Designing a minibinder against an Entamoeba TLDc domain-containing protein

A lone tryptophan, set in a strand, is the most distinctive residue of a largely loop-built site on this TLDc domain-containing protein from Entamoeba.

Target sequence: MTFINTQINKLKQFVGLDNYEIIFDSDIMEMTRLSFVKSIEGRKDIAIVIINNYNHIYGCYQKLTIKHAQNPSQEGYTTKHNYCVDPYHFIFSLLSDSIPPTKWMKVPTPQRVLNQIKIMDTLEILPTNSNPLNDYIFCVAHAFGFWKPQLNEGESAYTFFKLNEAYINAPTHLELTGINQSKPGCNTYSKITRLLVIQFY

Starting binder, 86 residues: MLYSFEDGSVALVGENSKGNYVVFSLVEEDGENKVKVEEMTDDELSKLIKKNRGVVESAGIFPADDDEIEKLKDEILEILEYYARR

A model of the two together, with the target as the first chain:
């Protein structure tokens, strides 16, 4: 059993499903927004697994169907995009220098904020690379994100400064990613060395 | 677009009909939060994001002409306060 399969097996107890398939692997597949979105859109029971340059392995789980942000020209959503609202969502750590494998459930976001601007509470992806200002791949609201399509390029992964308020008994940045905040209220940054998408069934 | 910056501050960004961006951020005056509104070209916004190591927290885009801003002003303040506290 490979090292990565050993780590993914730790997720089975968190997810409650015994079988999985790796449907995206940045080591063997082209790392672009289009390639990533095509692998994940319309699927359910999906985990996104991140390996960073500190050899921490962490990610998120979506039980419900993943939808991309709407293309404004297709659906008339000039001020809106589709978000994954998923009460079964959690973030997790599979390998950390400081904690055992752990999952954390999200503190519910008030529905009024979600409805007014459609700012997503969980996983957010874009259907296309339509924004020339930022080339992100995905974001887990108030947790972490990956904004550059090329792995190992600079500090392309980030963790939000308010992570501890977004998840119940949330990890510190150090526990989750191996990077300590330089001061209270700051984001932390690292690079991703591998990105995986896992389909459970 | 909602950006999160290295210093923990946030900004909400919309587009106006002139093809510019309108950037909404928090300022504190006399113990109260107020919304600062700045119109920027693509180049100005790109420099702001790079200088402050801005990252996307949410990828929504909304029209930011004057009458739309007036309609959404309370929501904009609410969004900024919500994300600045998270």
């Amino acid at each position: 059993m490979t090292f990565i399969n050993t780590q993914i097996n730790k997720l089975k107890q968190f997810v409650g499903l015994d079988n999985y398939e790796i449907i995206f692997d940045s080591d063997i597949m082209e790392m672009t927004r289009l390639s990533f979105v095509k692998s994940i859109e319309g699927r359910k029971d999906i985990a996104i697994v991140i390996i960073n340059n500190y050899n921490h392995i962490y990610g998120c789980y979506q039980k419900l169907t993943i939808k991309h942000a709407q293309n404004p020209s297709q659906e008339g959503y000039t001020t809106k995009h589709n978000y994954c609202v998923d009460p079964y969502h959690f973030i997790f750590s599979l390998l950390s220098d400081s904690i055992p494998p752990t999952k954390w459930m999200k503190v519910p976001t008030p529905q009024r904020v979600l409805n007014q601007i459609k700012i997503m509470d969980t996983l957010e992806i874009l259907p296309t690379n339509s924004n020339p200002l930022n080339d992100y791949i995905f974001c887990v609201a108030h947790a972490f994100g990956f904004w550059k399509p090329q792995l190992n390029e600079g500090e392309s992964a980030y963790t939000f400064f308010k992570l501890n308020e977004a998840y119940i008994n949330a990890p510190t940045h150090l526990e989750l990613t191996g990077i300590n905040q330089s001061k209270p209220g700051c984001n932390t940054y690292s690079k991703i060395t591998r990105l995986l998408v896992i389909q459970f069934y | 677009m909602l950006y999160s910056f290295e210093d923990g501050s946030v900004a909400l960004v919309g587009e106006n009909s002139k093809g510019n961006y309108v950037v909404f951020s928090l300022v504190e005056e006399d113990g109260e939060n107020k919304v600062k509104v700045e119109e920027m070209t693509d180049d100005e916004l790109s420099k702001l994001i790079k200088k402050n190591r801005g990252v996307v927290e949410s990828a929504g885009i909304f029209p930011a002409d004057d009458d739309e801003i007036e309609k959404l002003k309370d929501e904009i303040l609410e969004i900024l306060e919500y994300y600045a506290r998270r």

All structures and outcomes here are computed by structure prediction, and none is measured in an experiment. Changed residues belong to the binder, and the residues they touch belong to the target. Each mutant is made from and compared with the current lead, initially the starting binder, which has no reliably predicted binding position.

1. What does E57I/E78Q do, when neither E57 in strand 5 nor E78 in helix 2 has a defined partner? The mutant ranks higher and becomes the current lead. I57 rests against H142 and F160, while Q78 makes no lasting contact. A nonpolar side chain probably suits those rings better than a carboxylate, though the two changes are not tested apart.

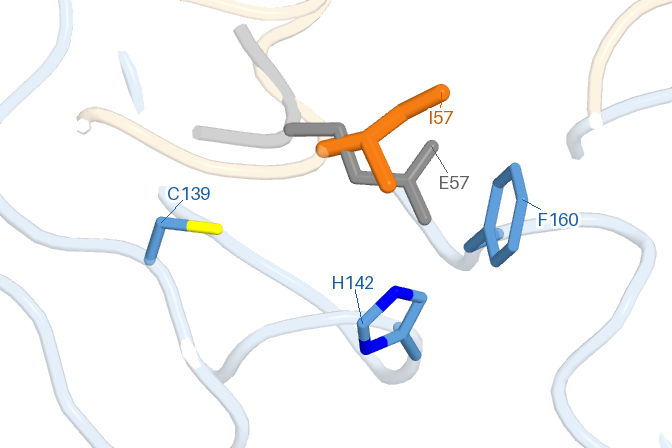
E57I beside target C139, H142 and F160, with the old side chain gray, the new one orange and target residues blue. The close-ups each come from a single predicted structure, whose polar contacts are dashed; the text goes by what most predictions agree on, which may be fewer bonds.

2. S4 in strand 1 touches F160 and hydrogen-bonds to N187, L12 in strand 2 grazes I117, S46 in helix 1 touches L133, and loop residue R53 pairs with E155 and lies against Y189. How does S4D/L12Y/S46L/R53K fare? It ranks lower and is dropped. The binder shifts: D4 bonds to N187 and Y189, Y12 to H81, and L46 stays on L133. K53 finds no steady partner, so the lost salt bridge may contribute.

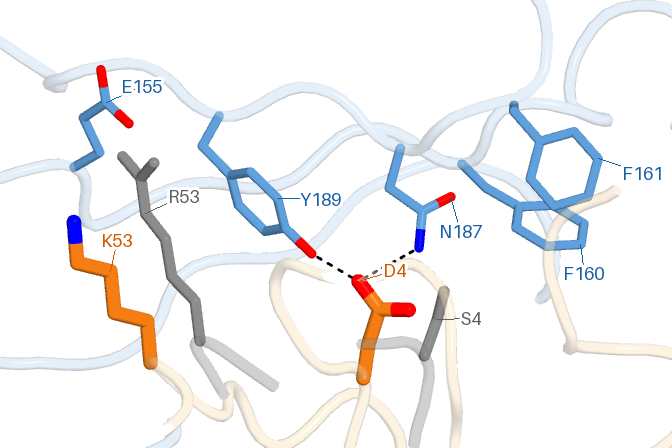
S4D and R53K with target E155, F160, F161, N187 and Y189.

3. Loop residue A59 touches E124 and bonds to it through its backbone. What follows from A59D? The change is predicted to be tolerated, ranking about level, and the current lead stays. D59 keeps that bond, adds a backbone bond to H81 and touches L126. Backbone bonding may make the side chain less important here.

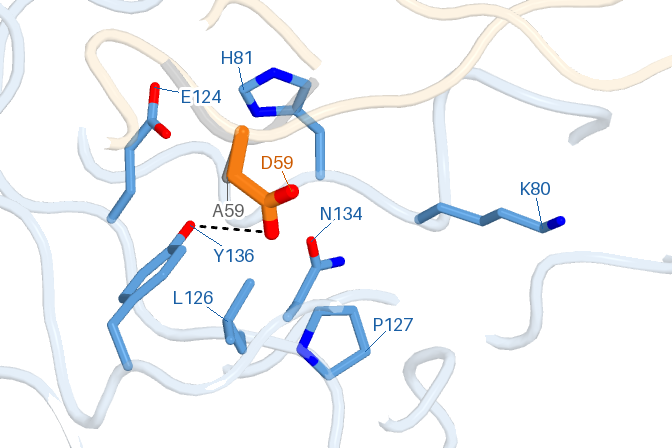
A59D near target H81, E124 and L126.

4. S58 in strand 5 touches I119 and hydrogen-bonds to E124 and the M120 backbone, while E75 in helix 2 lies against Q116 and I117 and bonds to their backbones. What about S58K/E75Q? It is predicted to destabilize the complex greatly and is discarded. No reliable placement remains. Lysine may be too long for serine's niche, but E75Q could also be responsible.

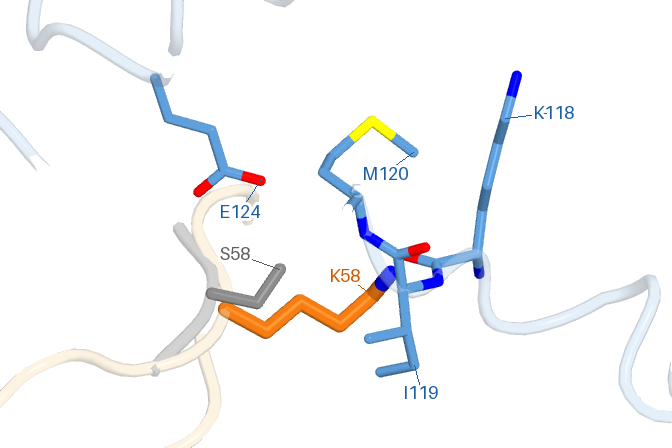
S58K overlaid on the lead's pose, with target K118, I119, M120 and E124.

5. How does Y3E/L45V rank, given that Y3 in strand 1 hydrogen-bonds to N134 and L45 in helix 1 touches L133? It ranks far lower and is not kept. The model cannot dock it confidently. Both changes remove nonpolar bulk near the same target loop, and either could matter.

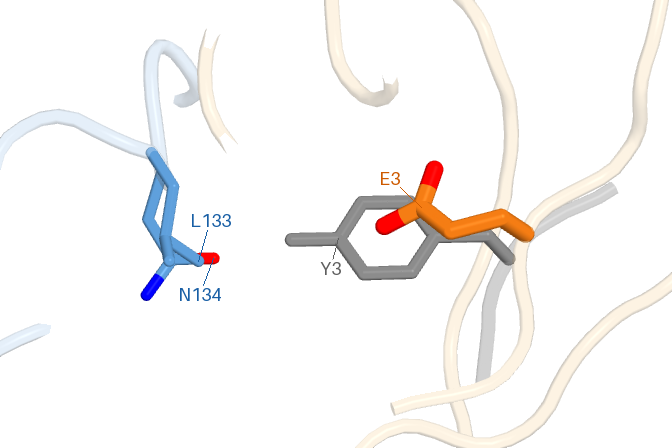
Y3E overlaid on the lead's pose, with target L133 and N134.

6. What happens with Y3H alone, at the strand position that bonds to N134? It is expected to reduce affinity sharply, so the current lead stands. The binder again has no settled position. Histidine may be too polar here, since one lost hydrogen bond hardly explains so large an effect.

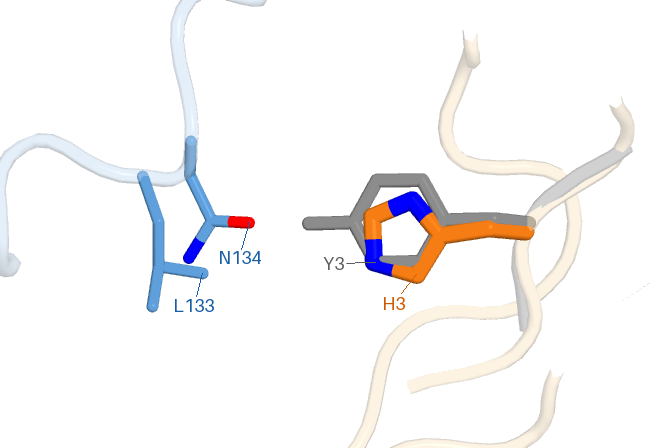
Y3H overlaid on the lead's pose, with target L133 and N134.

7. F5 in strand 1 only brushes N187, and the terminal R86 touches G185. What is the effect of F5L/R86Q? The pair is predicted to be very damaging and is dropped. No dependable complex emerges, which such light contacts do not explain.

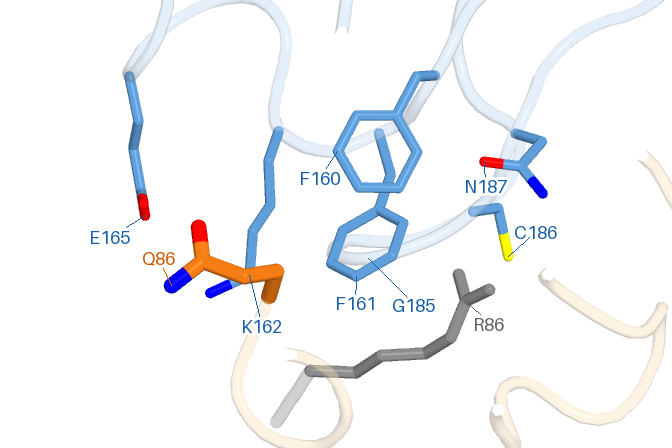
R86Q overlaid on the lead's pose, near target K162, E165 and G185.

8. V55 in strand 5 nestles against W147, Y158 and Y189. Where does V55K land? It ranks far lower and is discarded. The binding position becomes uncertain. This aromatic cluster probably suits a compact nonpolar residue, whereas burying lysine would strip water from its charge.

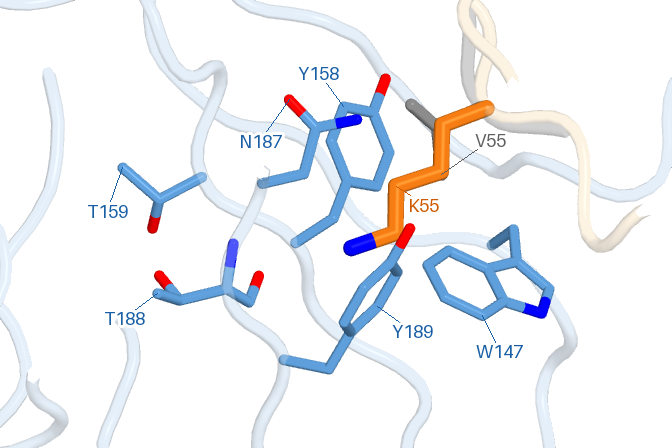
V55K overlaid on the lead's pose, with target W147, Y158 and Y189.

9. I57, also in strand 5, touches H142 and F160. What does I57Y do? It is expected to reduce affinity, so isoleucine stays. Y57 touches Y158, F160 and N187, hydrogen-bonds to N187 and pairs backbones with H142, but binder S58 loses its bond to E124. The larger ring may nudge the strand out of its best position.

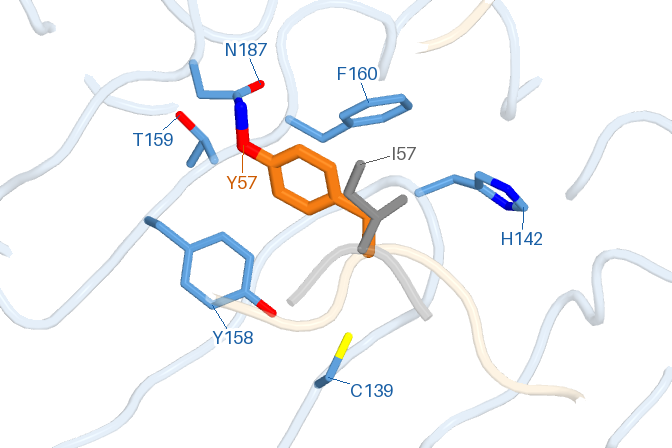
I57Y with target H142, Y158, F160 and N187.

10. D42 in helix 1 skims N131, P132 and L133, loop residue R53 meets E155 and Y189, loop residue F62 touches Y77 and I117, and E75 in helix 2 bonds to the Q116 and I117 backbones. How does D42P/R53Y/F62Q/E75K compare? It is predicted to destabilize the complex severely and is set aside. No convincing docking survives. A helix proline, a lost salt bridge, a lost ring and a charge reversal are all plausible causes.

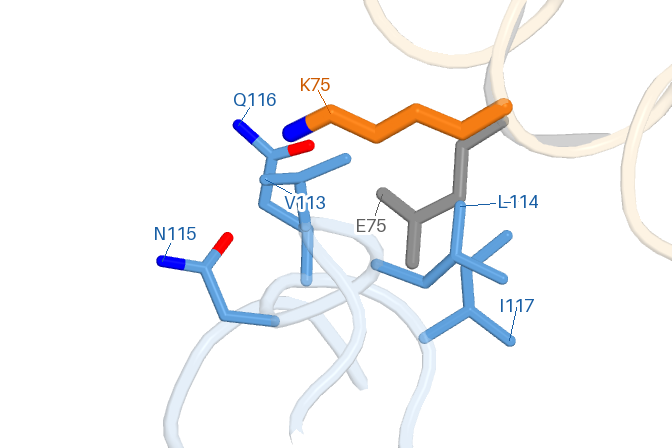
E75K overlaid on the lead's pose, with target N115, Q116 and I117.

11. What comes of S46A/I57E, where S46 in helix 1 touches L133 and I57 in strand 5 touches H142 and F160? The mutant ranks far lower and is not kept. Like the starting binder, which also has E57, it lacks a reliable placement. That points to a poorly suited charge beside F160, although S46A may contribute.

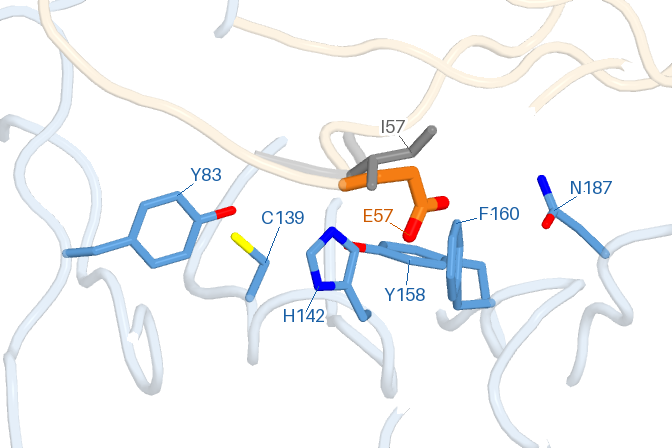
I57E with target H142, Y158 and F160.

12. I79 in helix 2 lies against I117 and I119. What does I79T bring? It is predicted to be advantageous and becomes the current lead. T79 touches only I117. Binder M1 reaches L133, and binder E75 trades its bonds to the target backbone for a salt bridge with R112. A smaller residue may let the helix settle differently, but the contacts give no clear explanation.

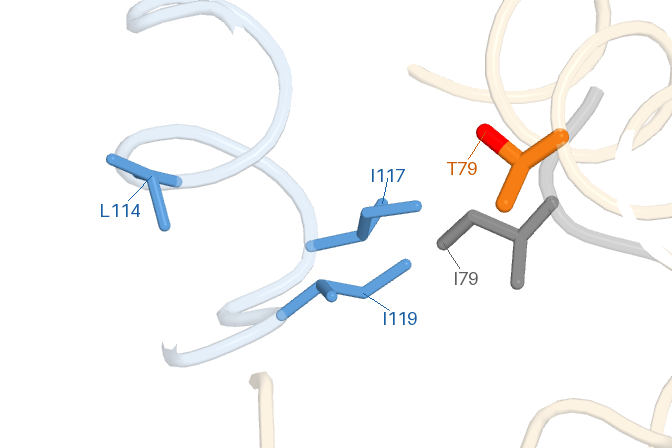
I79T with target L114, I117 and I119.

13. G8 in strand 2 and the terminal R86 have no steady partners, E15 in strand 2 hydrogen-bonds to T78, and I57 in strand 5 touches H142 and F160, pairing backbones with H142. How does G8A/E15S/I57A/R86F fare? It is predicted to be highly damaging and is dropped. The model finds no secure position for it. Alanine may underfill the space at 57, but no change is isolated.

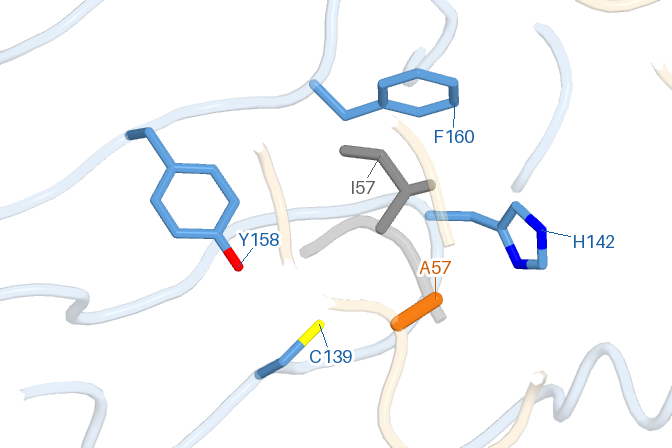
I57A overlaid on the lead's pose, with target C139, H142, Y158 and F160.

14. N16 in strand 2 has no regular partner, S46 in helix 1 bonds to the P132 backbone, and loop residues G60 and P63 respectively skim the surface around K118 and touch Y77. What about N16W/S46L/G60Q/P63W? It ranks lower, leaving the current lead in place. The binder shifts: W16 stays unengaged, L46 touches L133, Q60 makes only glancing contacts and W63 meets target E75. Binder V55 leaves W147 and binder S58 leaves I119 and M120, suggesting that added bulk displaces strand 5.

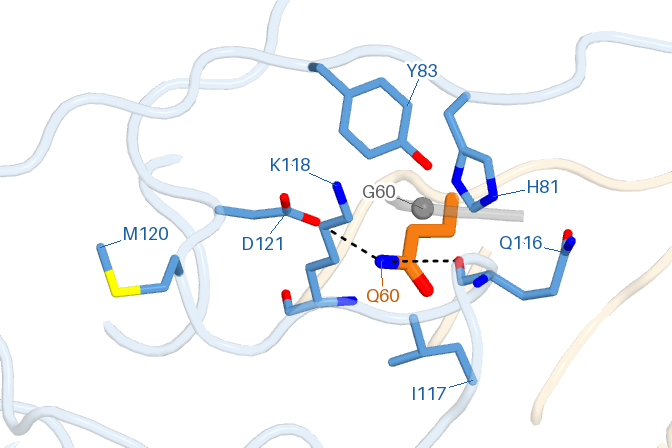
G60Q near target Q116, K118 and M120.

15. Y3 in strand 1 now just grazes L133, D42 in helix 1 touches P132, K50 in that helix has no steady partner, and loop residue R85 bonds through its backbone to the like-charged K162. What does Y3I/D42I/K50R/R85K do? It is expected to enhance affinity and becomes the current lead. I3 still grazes L133, I42 covers S130, N131 and P132, R50 forms a salt bridge with D135, and K85 keeps the backbone bond. Better packing, the new charge pair and less repulsion may all help.

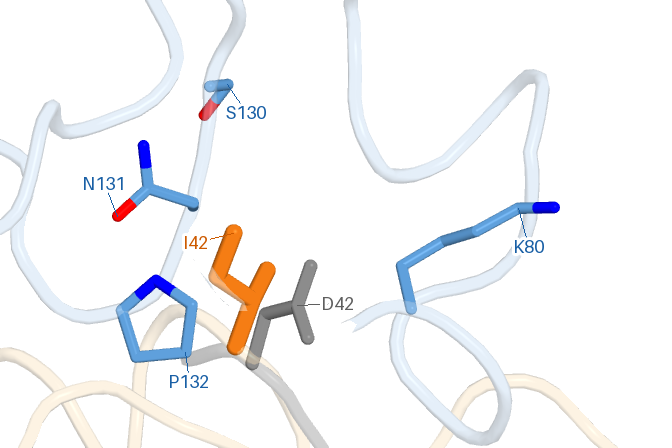
D42I with target S130, N131 and P132.

16. L2 and F5 in strand 1 brush I119 and N187 respectively, E75 in helix 2 touches Q116 and bonds to the I117 backbone, and loop residue K85 bonds to K162. How does L2G/F5K/E75L/K85R rank? It ranks far lower and is discarded. No trustworthy complex is predicted. Leucine cannot make glutamate's hydrogen bond, and the strand changes may also weaken the binder's fold.

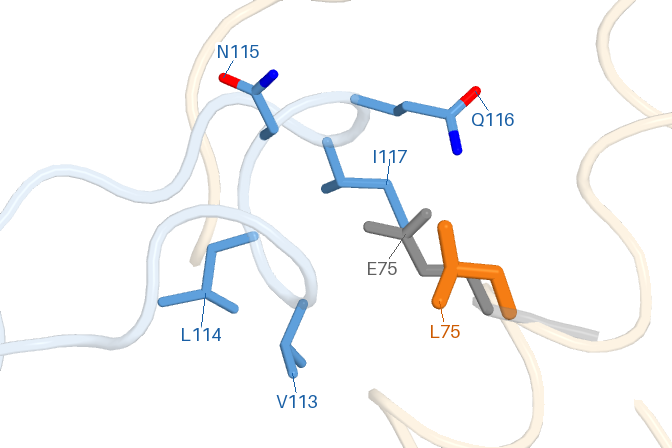
E75L overlaid on the lead's pose, with target N115, Q116 and I117.

17. E15 in strand 2 lies against Y77 and T78, and loop residue F62 against I117. What follows from E15H/F62M? It is predicted to destabilize the complex and is not kept. M62 still touches I117, but H15 has no lasting partner, and binder V55 swaps F160 for W147. Losing the contact at 15 may be part of the cost.

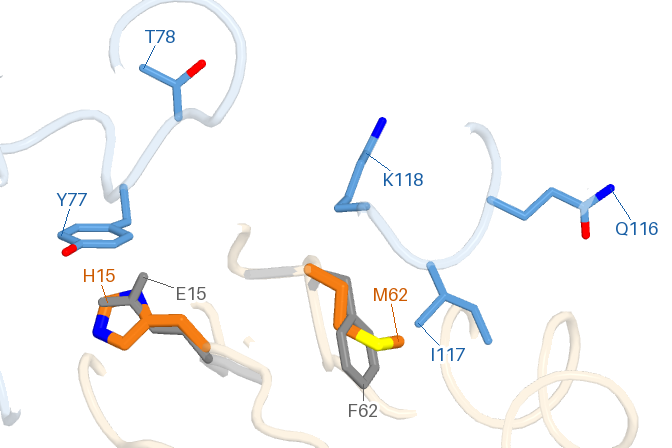
F62M and E15H with target Y77, T78 and I117.

The best design is mutant 15, which carries Y3I/D42I/K50R/E57I/E78Q/I79T/R85K. It ranks far higher than the start and has a confidently predicted interface.

Final sequence: MLISFEDGSVALVGENSKGNYVVFSLVEEDGENKVKVEEMTIDELSKLIRKNRGVVISAGIFPADDDEIEKLKDEILQTLEYYAKR

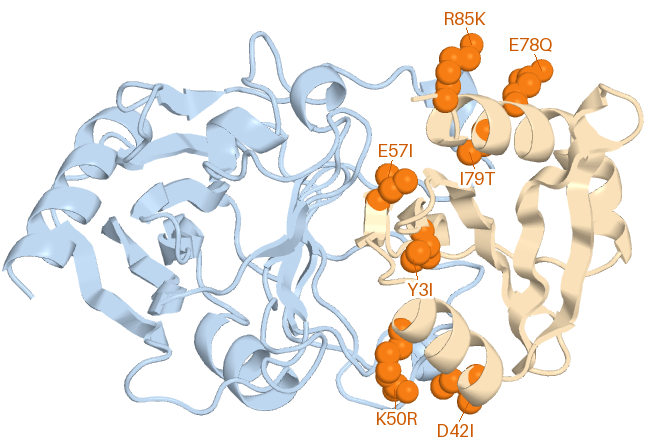
The final complex, with the target pale blue, the binder pale orange and side chains that differ from the start as orange spheres.

The predictions favor an interface centered on binder strand 5: compact, nonpolar V55 and I57 against the target's Y158, F160, Y189 and H142, followed by a small S58 that bonds to the M120 backbone. Around it, they favor nonpolar I42 and L45 on target P132, arginines at 50 and 53 facing target D135 and E155, and F62, E75 and E15 along the target's I117 and Y77 loops, although these are only tested in combinations. Threonine is preferred to isoleucine at binder position 79, and aspartate is tolerated at 59. The predictions argue against lysine at 55, tyrosine at 57 and histidine at 3 and, less certainly, against glutamate or alanine at 57, lysine at 58 and replacing F5 or E75.